Mutating a nanobody against a Microbulbifer lipoprotein

The starting design was a 121-residue nanobody that had no well-defined position on its target, a lipoprotein from Microbulbifer. All the complexes described here were modelled, and the binding outcomes were predicted from them rather than measured.

Target sequence, possibly one domain of the protein: MMVLTIGCAQHSDSSEIVINEVTGSGTDENKTEFCSDFTVSLESAEDFFRKAKPISLKQLHDEHDYLPCYSYGTASVGSKSCTWEIRAGNTAELKCGTTVQLFACDDCLPPQ

Starting binder: QVQLVESGGGLVQAGGSLRLSCAASGFTFSELVSWWYRQAPGKEREWVAAIETIDGGPWYADSVKGRFTISRDNAKNTVYLQMNSLKPEDTAVYYCNVYIEIDENLFEMYWGQGTQVTVSA

Predicted starting complex, target first:
């Protein structure tokens, strides 16, 4: 008896996020003095995305503190070129073209 | 195809009011968050206000609280920024930005082209 094999589950491939580069750091509202100690190394960015969980916009707003300090850089997801931004409150976004995924990391230490 | 068109900018005297609009087409207004940003010459873009579909917001930057009001009209697929008691410091290009949920925890982000607001002393 031949088992029908349908590859329907293969049309969505969740590729690993590869962190390529830390481009720099910044602040909202010119908070440079407040944010002077916030930086994210390449290794910290890799660790963040390994431990982080996807979240909704509602979760981002309702469950996580906003802080104006961020670091940003480049990443790859499969063949897609993406950019990342990690904020001091252990939230992040990953932008690939026009798509955005949001993340939070409950188990991350504050990036240093 | 999703498009955003900002309008309502212009020249106004200090103390005056303007109402900005961000009209969206190519999607339904469920599951979106709208943001207003502004950028003055020689400065970084700063966040101004946000509103979410049903249960979220509005939220405002401290510099505009009490003077600006964000609202939405789902029937017109439009988000508004009512700006009252305008100051010369509010002079900037104002941009709308929307996040549209396309799958669980996956969004598409869109920006408008911007509309100039100039507040004269």
């Amino acid at each position: 008896m031949m088992v029908l094999t349908i590859g329907c589950a293969q049309h969505s491939d969740s590729s690993e996020i590869v962190i390529n580069e830390v481009t720099g750091s910044g602040t909202d509202e010119n908070k440079t003095e407040f944010c002077s100690d916030f930086t994210v190394s390449l290794e910290s960015a890799e660790d963040f995305f390994r431990k982080a969980k996807p979240i909704s916009l509602k979760q981002l707003h309702d469950e996580h503190d906003y802080l104006p300090c961020y670091s940003y850089g480049t990443a790859s997801v499969g063949s897609k070129s993406c950019t990342w931004e990690i904020r001091a409150g252990n939230t992040a976004e990953l932008k690939c073209g026009t798509t955005v995924q949001l993340f939070a990391c409950d188990d991350c230490l504050p990036p240093q | 195809q999703v498009q955003l068109v900002e309008s309502g900018g212009g020249l106004v005297q200090a103390g005056g009011s303007l109402r900005l609009s961000c009209a969206a087409s190519g999607f339904t207004f469920s599951e979106l968050v709208s943001w207003w940003y502004r950028q003055a010459p020689g400065k970084e873009r700063e966040w101004v206000a946000a509103i979410e579909t049903i249960d979220g917001g509005p939220w405002y930057a401290d510099s505009v609280k009490g003077r600006f009001t964000i609202s939405r009209d789902n029937a017109k697929n439009t988000v508004y920024l009512q700006m009252n008691s305008l100051k010369p410091e509010d002079t900037a290009v104002y941009y709308c930005n929307v996040y549209i949920e396309i799958d669980e925890n996956l969004f598409e982000m869109y920006w408008g082209q911007g509309t100039q607001v100039t507040v004269s002393a």

Residues are numbered sequentially along each chain, not by an antibody scheme. Mutations always refer to the binder, and each variant was built from and compared with the incumbent, the best design up to that point.

1. The first variant combined V33E in CDR1, G57R in CDR2, and N105Y and E108Q in CDR3, where the original residues had no assignable contacts. These mutations were predicted to make the nanobody bind better, and it became the incumbent. Glu33 hydrogen-bonded to target His61, Tyr105 lay against target Pro54, Ile55 and Ser56, and Gln108 hydrogen-bonded to the backbone and side chain of target Thr98. Arg57 had no steady partner. An aromatic ring on a loop and new polar pairings plausibly settled the binder, though no mutation could be credited alone.

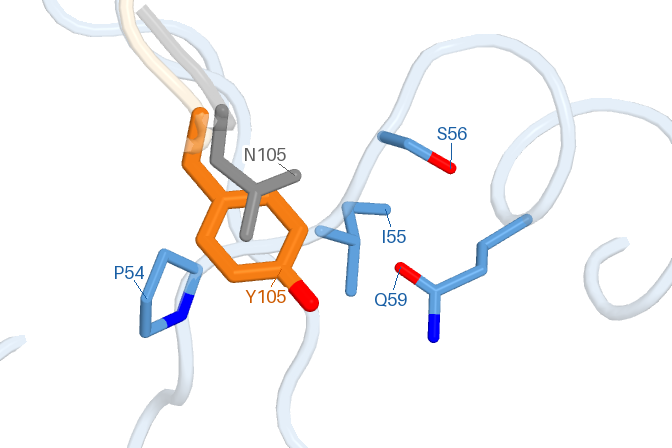
N105Y beside target Pro54, Ile55 and Ser56, with the old side chain gray, the new one orange and target residues blue. Throughout, dashed lines are the polar contacts of just the one model drawn; the text follows the consensus of the predictions, so the two can differ.

2. E33Y replaced the glutamate bonded to target His61, and L106Y replaced a leucine resting on target Thr99 and Gln101. In summary, the pair was a predicted setback and was dropped. The binder could no longer be placed reliably, perhaps because the histidine lost its partner or because the bulky rings fitted poorly.

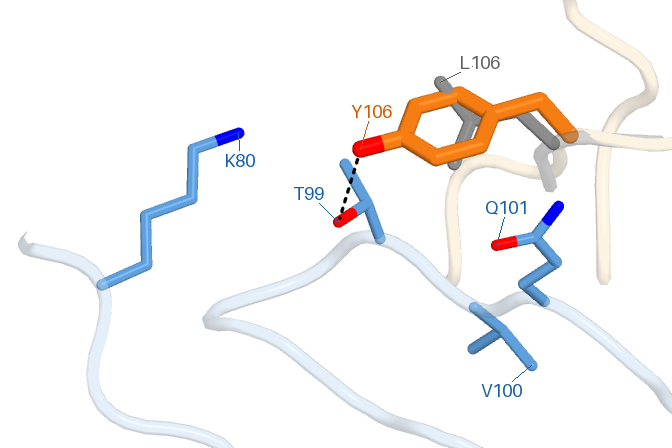
L106Y near target Lys80, Thr99, Val100 and Gln101.

3. E33Q, Y105F and Q108F altered the partners of target His61, the Pro54 loop and Thr98. They came with F107P, at a phenylalanine that touched target Ser56, Leu57, Val100 and Leu102 and paired its backbone with that of Val100. Predicted binding was far weaker than that of the incumbent, which stayed. No clear arrangement emerged. Proline lacks an amide hydrogen and pairs poorly with strands, making it a likely but unproven culprit.

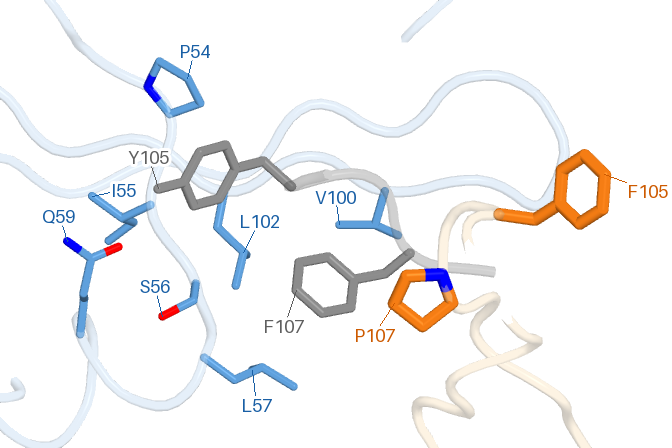
F107P and Y105F, laid onto the earlier design's pose, with target Pro54 to Leu57, Val100 and Leu102.

4. L106M changed the residue lying on target Thr99 and Gln101, while F107T removed the ring beside target Leu57, Val100 and Leu102. The predicted affinity trailed the incumbent's by a wide margin, and neither mutation was kept. The binder's position became uncertain. Small, polar threonine probably covered the hydrophobic patch poorly, although the methionine may have contributed.

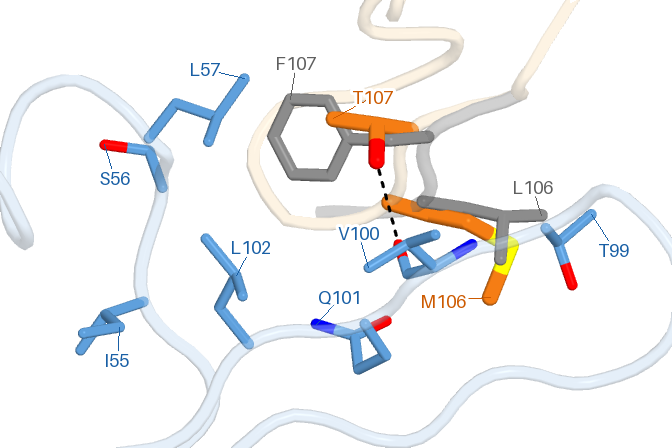
F107T and L106M with target Leu57 and Thr99 to Leu102.

5. M109N alone replaced a methionine that lay against target Lys95, Thr98 and Val100 and shared a backbone hydrogen bond with Thr98. It was expected to weaken the complex greatly and was discarded. No dependable pose remained, so this position mattered by itself. The shorter asparagine may have given up methionine's reach without supplying anything in return.

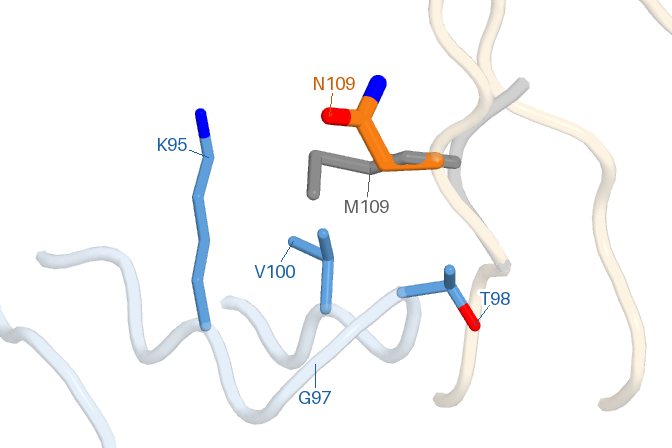
M109N beside target Lys95, Thr98 and Val100.

6. I102T and D103A changed residues that only grazed target Thr99 and Ala9, respectively, while Y105L and Q108R changed the partners of the target's Pro54 loop and Thr98. Carrying these mutations, the modelled complex appeared less stable, and the incumbent stood. The variant found no settled position. Losing the tyrosine ring or the glutamine's hydrogen bonds seemed a likelier cause than losing the glancing contacts.

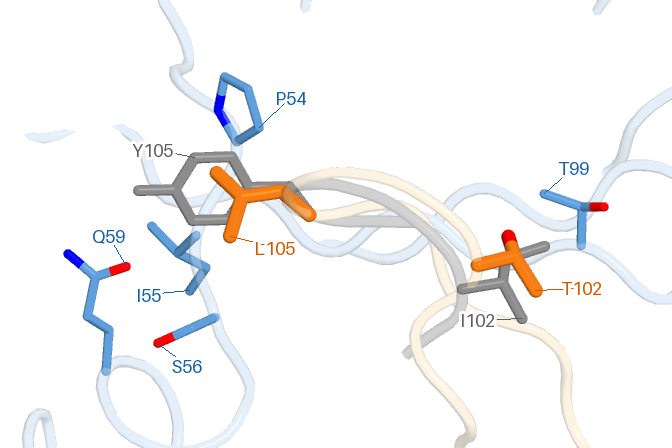
Y105L and I102T with target Pro54, Ile55, Ser56 and Thr99.

7. T53G changed a CDR2 residue with no lasting contact, and F107L replaced the ring against target Ser56, Leu57, Val100 and Leu102. Together they made the nanobody bind better in the prediction, and both were carried forward. Leu107 kept the backbone bond to target Val100 and nestled against target Val100 and Leu102, while Gly53 had no partner. The patch evidently did not require an aromatic ring, though the gain could also have come from glycine freeing CDR2.

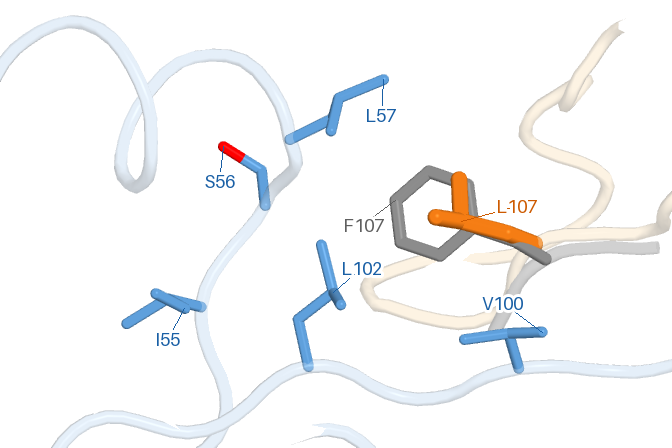
F107L among target Ser56, Leu57, Val100 and Leu102.

8. E52D shortened a glutamate close to the like charge of target Asp62, and Y105A removed the ring from target Pro54, Ile55 and Ser56. The computed result was a large setback, leaving the incumbent in place. The binder had no trustworthy placement. Any relief of repulsion was probably outweighed by lost coverage of the loop.

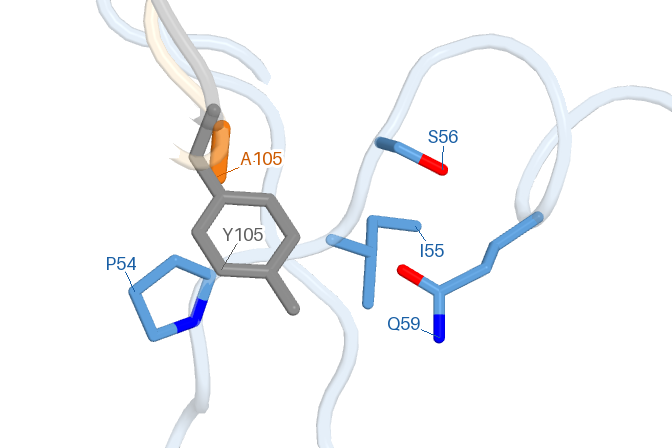
Y105A beside target Pro54, Ile55, Ser56 and Gln59.

9. I54D replaced an isoleucine that brushed target Lys58, and M109E replaced the methionine on target Lys95, Thr98 and Val100. This variant's predicted binding was stronger, and it took over as incumbent. Asp54 formed a salt bridge with target Lys58, and Glu109 formed one with target Lys95 while retaining the backbone bond to Thr98. Binder Leu106 lost contact with target Thr99. Matching acids to lysines probably helped, and glutamate offered both length and charge that asparagine had lacked at position 109.

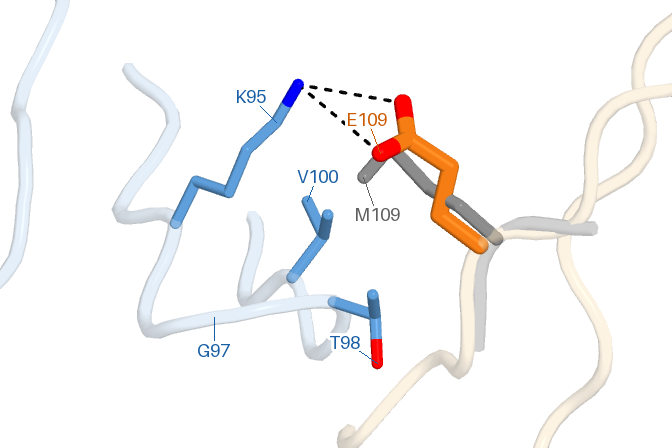
M109E with target Lys95, Gly97, Thr98 and Val100.

10. T28S and L32R changed CDR1 residues without steady contacts, and Q108K replaced the glutamine hydrogen-bonded to target Thr98. The predicted affinity about equalled that of the incumbent, which was retained. Ser28 and Arg32 found no partners, while Lys108 leaned on target Thr98 without the hydrogen bonds. Those bonds therefore seemed dispensable in this setting.

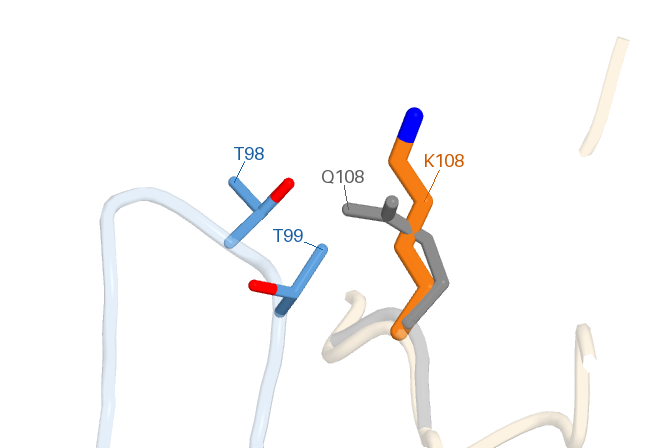
Q108K next to target Thr98 and Thr99.

11. L32A trimmed a CDR1 leucine that did not engage the target. It was expected to strengthen the complex and was adopted. Ala32 made no contact either, but binder Glu33 now touched target Leu57, and binder Asp55 formed a salt bridge with target Lys58, although binder Glu52 again approached the like-charged target Asp62. The benefit was presumably indirect, through a shift in how the loops sat.

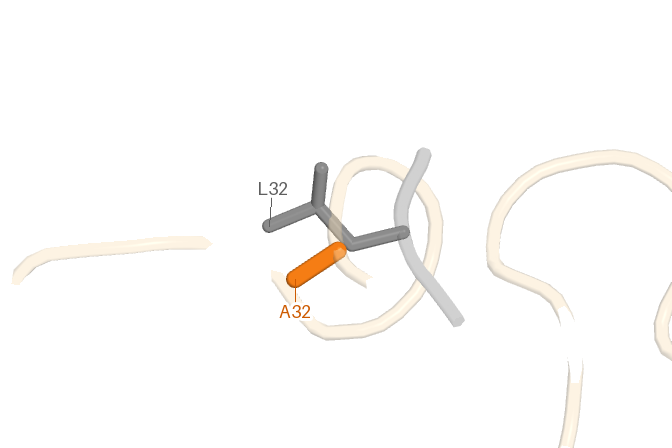
L32A, with no target residue near enough to be drawn.

12. D54S replaced an aspartate that by now only skimmed target Lys58, and R57G removed an arginine that had come to form a salt bridge with target Asp62. With both, the modelled complex appeared less stable, so the incumbent remained. Neither new residue held a contact, and binder Asp55 lost its bridge to target Lys58. Binder Glu52 left target Asp62 and hydrogen-bonded to target His61, and binder Tyr99 bonded to target Glu93. These gains apparently could not replace the charge pairs along the helix.

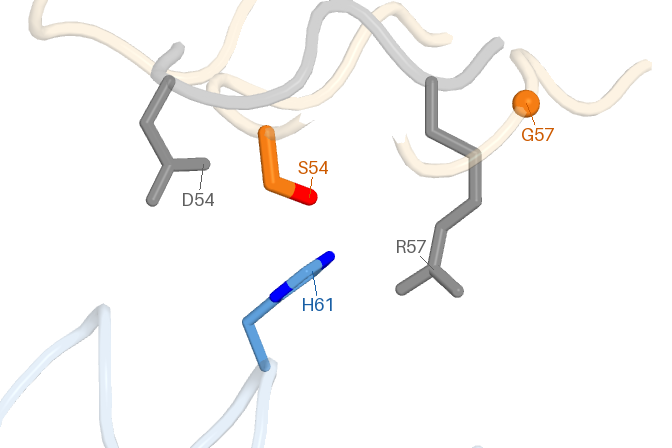
R57G and D54S near target His61, with the old binder laid onto the new pose.

13. D55N neutralized the partner of target Lys58, Y105Q replaced the ring on the target's Pro54 loop, and L107E put a charge where leucine met target Leu57, Val100 and Leu102. They were predicted to make binding far worse and were rejected. Asn55 lost the salt bridge, and Glu107 kept only its backbone bond. Gln105 touched target Pro54 and Ile55 and bonded to the Pro54 backbone, while binder Tyr99 bonded to target Glu93. New hydrogen bonds seemed a poor exchange for hydrophobic contact and charge pairing.

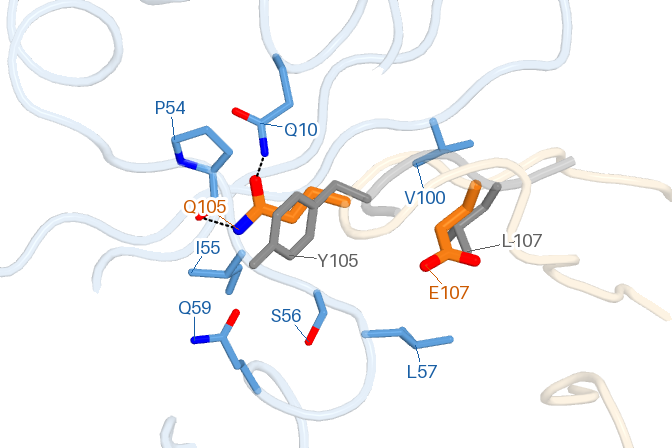
Y105Q and L107E with target Pro54 to Leu57 and Val100.

14. E33N, L107V and E109S shortened the side chains facing the target's His61, hydrophobic patch and Lys95, respectively, and W35H changed a tryptophan with no steady partner. The prediction was a severe setback, and none was kept. The binder lost its defined position. Several side chains may have fallen short at once, or the tryptophan may have supported the nanobody's own structure.

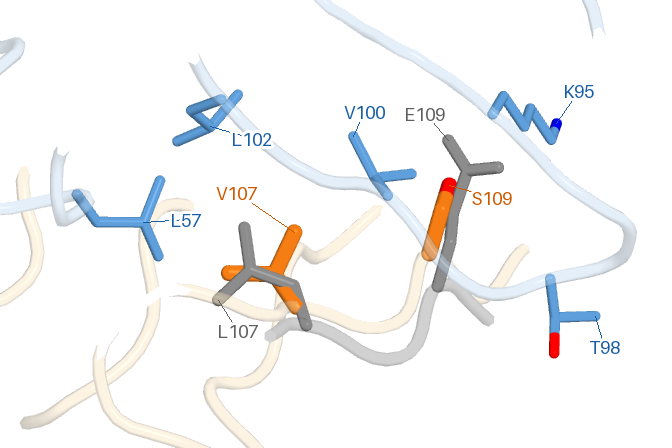
L107V and E109S with target Leu57, Lys95, Thr98, Val100 and Leu102.

15. D54Y replaced the aspartate at the fringe of target Lys58, and L107T replaced the leucine on target Leu57, Val100 and Leu102. Computed binding was weaker than that of the incumbent, which held. Tyr54 found no partner, and Thr107 retained only its contact and backbone bond with target Val100. Nearby contacts rearranged, with losses including the bridge from binder Asp55 to target Lys58. As in variant 4, threonine probably covered too little of the patch.

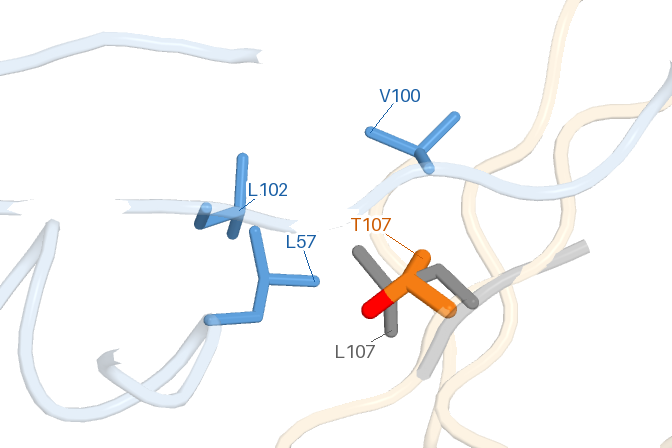
L107T against target Leu57, Val100 and Leu102.

16. S34T added a methyl group to a CDR1 serine with no persistent target contact. The predicted affinity exceeded the incumbent's, and the mutation was carried forward. Thr34 did not engage the target either, and the contacts did not explain the gain.

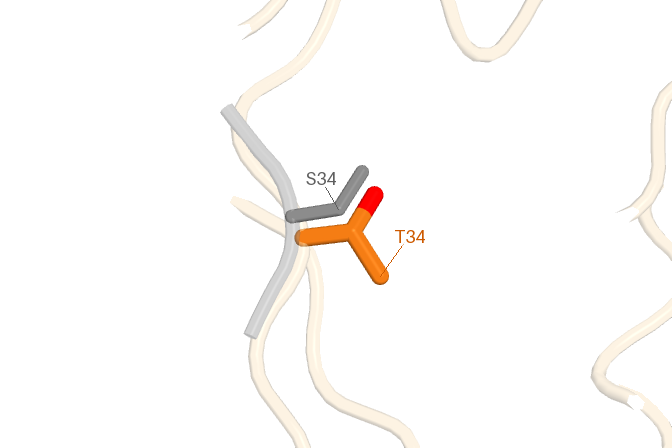
S34T, with no target residue within drawing distance.

17. W59F, Y99Q and Y105S changed aromatic residues that rested on the target's His61, Val100 and Pro54 loop, respectively. They were expected to weaken the complex substantially and were set aside. Phe59 still met target His61, but Gln99 only grazed target Leu57 and Val100, and Ser105 touched target Pro54 and Ile55 without reaching Ser56. The loss of nonpolar surface probably outweighed gains elsewhere, such as a hydrogen bond from binder Glu52 to target His61.

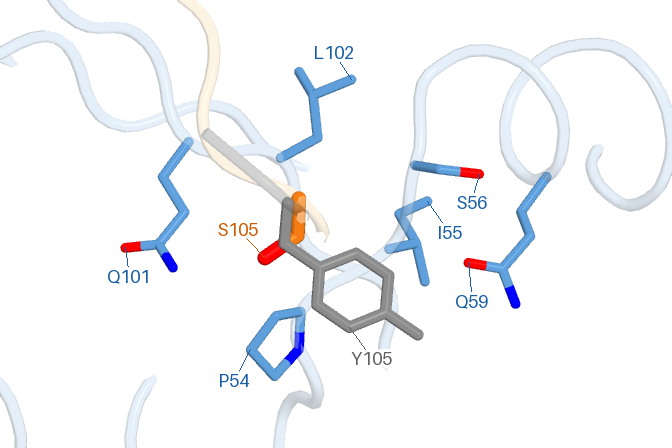
Y105S with target Pro54, Ile55, Ser56 and nearby residues.

18. F29L and I102L changed residues with no stable contacts, and Y99L replaced the tyrosine on target Val100. Carrying these leucines, the modelled complex appeared more stable, and the variant became the incumbent. Of the new residues, only Leu99 met the target, at Leu57. Binder Trp47 now lay against and hydrogen-bonded to target Tyr66, and binder Glu109 touched target Val100. A compact hydrophobic residue at 99 may have allowed closer seating, although its effect was not isolated.

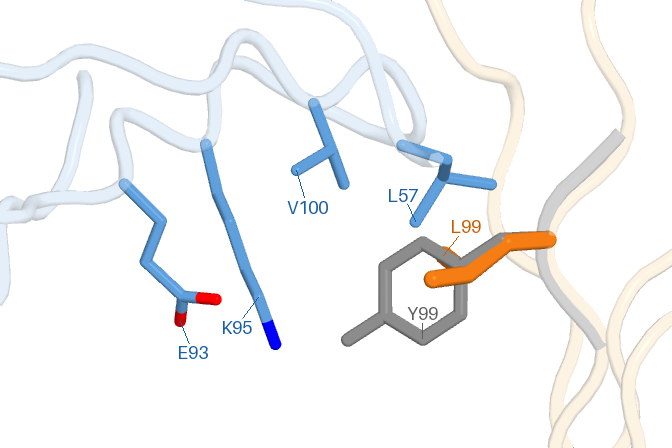
Y99L among target Leu57, Glu93, Lys95 and Val100.

19. L99R, Y105G, L106R and L107I changed the CDR3 residues covering the target's Leu57, Pro54 loop and Thr99 to Leu102 strand. They made predicted binding far worse and were not retained. Ile107 preserved leucine's contacts, but Gly105 left the loop and Arg106 touched only target Thr99. Arg99 bridged to target Glu93 while approaching the like charge of target Lys95, and some framework contacts with target Tyr66 and Glu29 disappeared. The missing tyrosine and the added charges were likelier causes than the isoleucine.

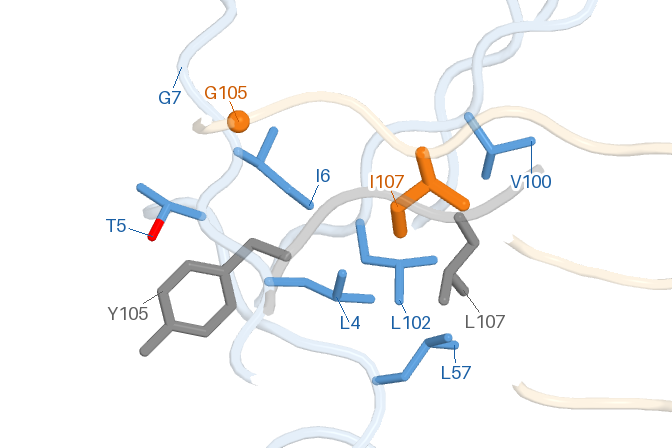
L107I and Y105G with target Leu4 to Gly7, Leu57, Val100 and Leu102.

The best design was variant 18, which had a confidently modelled interface and was predicted to bind far better than the start. It carried F29L, L32A, V33E, S34T, T53G, I54D, G57R, Y99L, I102L, N105Y, F107L, E108Q and M109E.

Final binder: QVQLVESGGGLVQAGGSLRLSCAASGFTLSEAETWWYRQAPGKEREWVAAIEGDDGRPWYADSVKGRFTISRDNAKNTVYLQMNSLKPEDTAVYYCNVLIELDEYLLQEYWGQGTQVTVSA

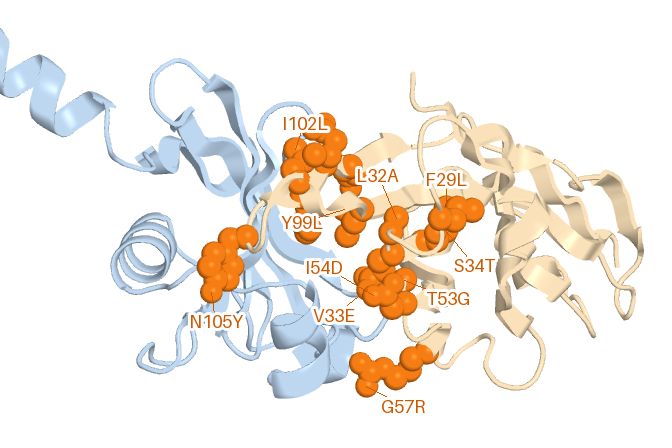
The final complex, with the target pale blue, the binder pale orange and side chains that differ from the start as orange spheres.

The predictions favored a CDR3 that paired its backbone with target Thr98 and Val100 and covered the surrounding nonpolar surface. Binder Leu107 suited the patch of target Leu57, Val100 and Leu102, supported by binder Leu99 and Leu106, while binder Tyr105 covered the target's Pro54 loop. Position 109 favored a long side chain, with glutamate reaching target Lys95. Position 108 tolerated glutamine or lysine against target Thr98.

Along the target helix, the favored design offered polar partners: Glu33 for target His61, Asp55 for target Lys58 and Arg57 for target Asp62, with binder Trp59 also resting on the histidine. Its framework added Trp47 against target Tyr66 and polar contacts with target Glu29 and Lys31. Alanine at binder position 32 and threonine at 34 each improved predicted binding without steady target contact.

The predictions disfavored asparagine at 109, along with variants that replaced Tyr105 or Glu33, put proline or a polar residue at 107, or removed the charges at 55 or 57. Apart from M109N, those warnings came from combined mutations, so they reflected patterns rather than isolated effects.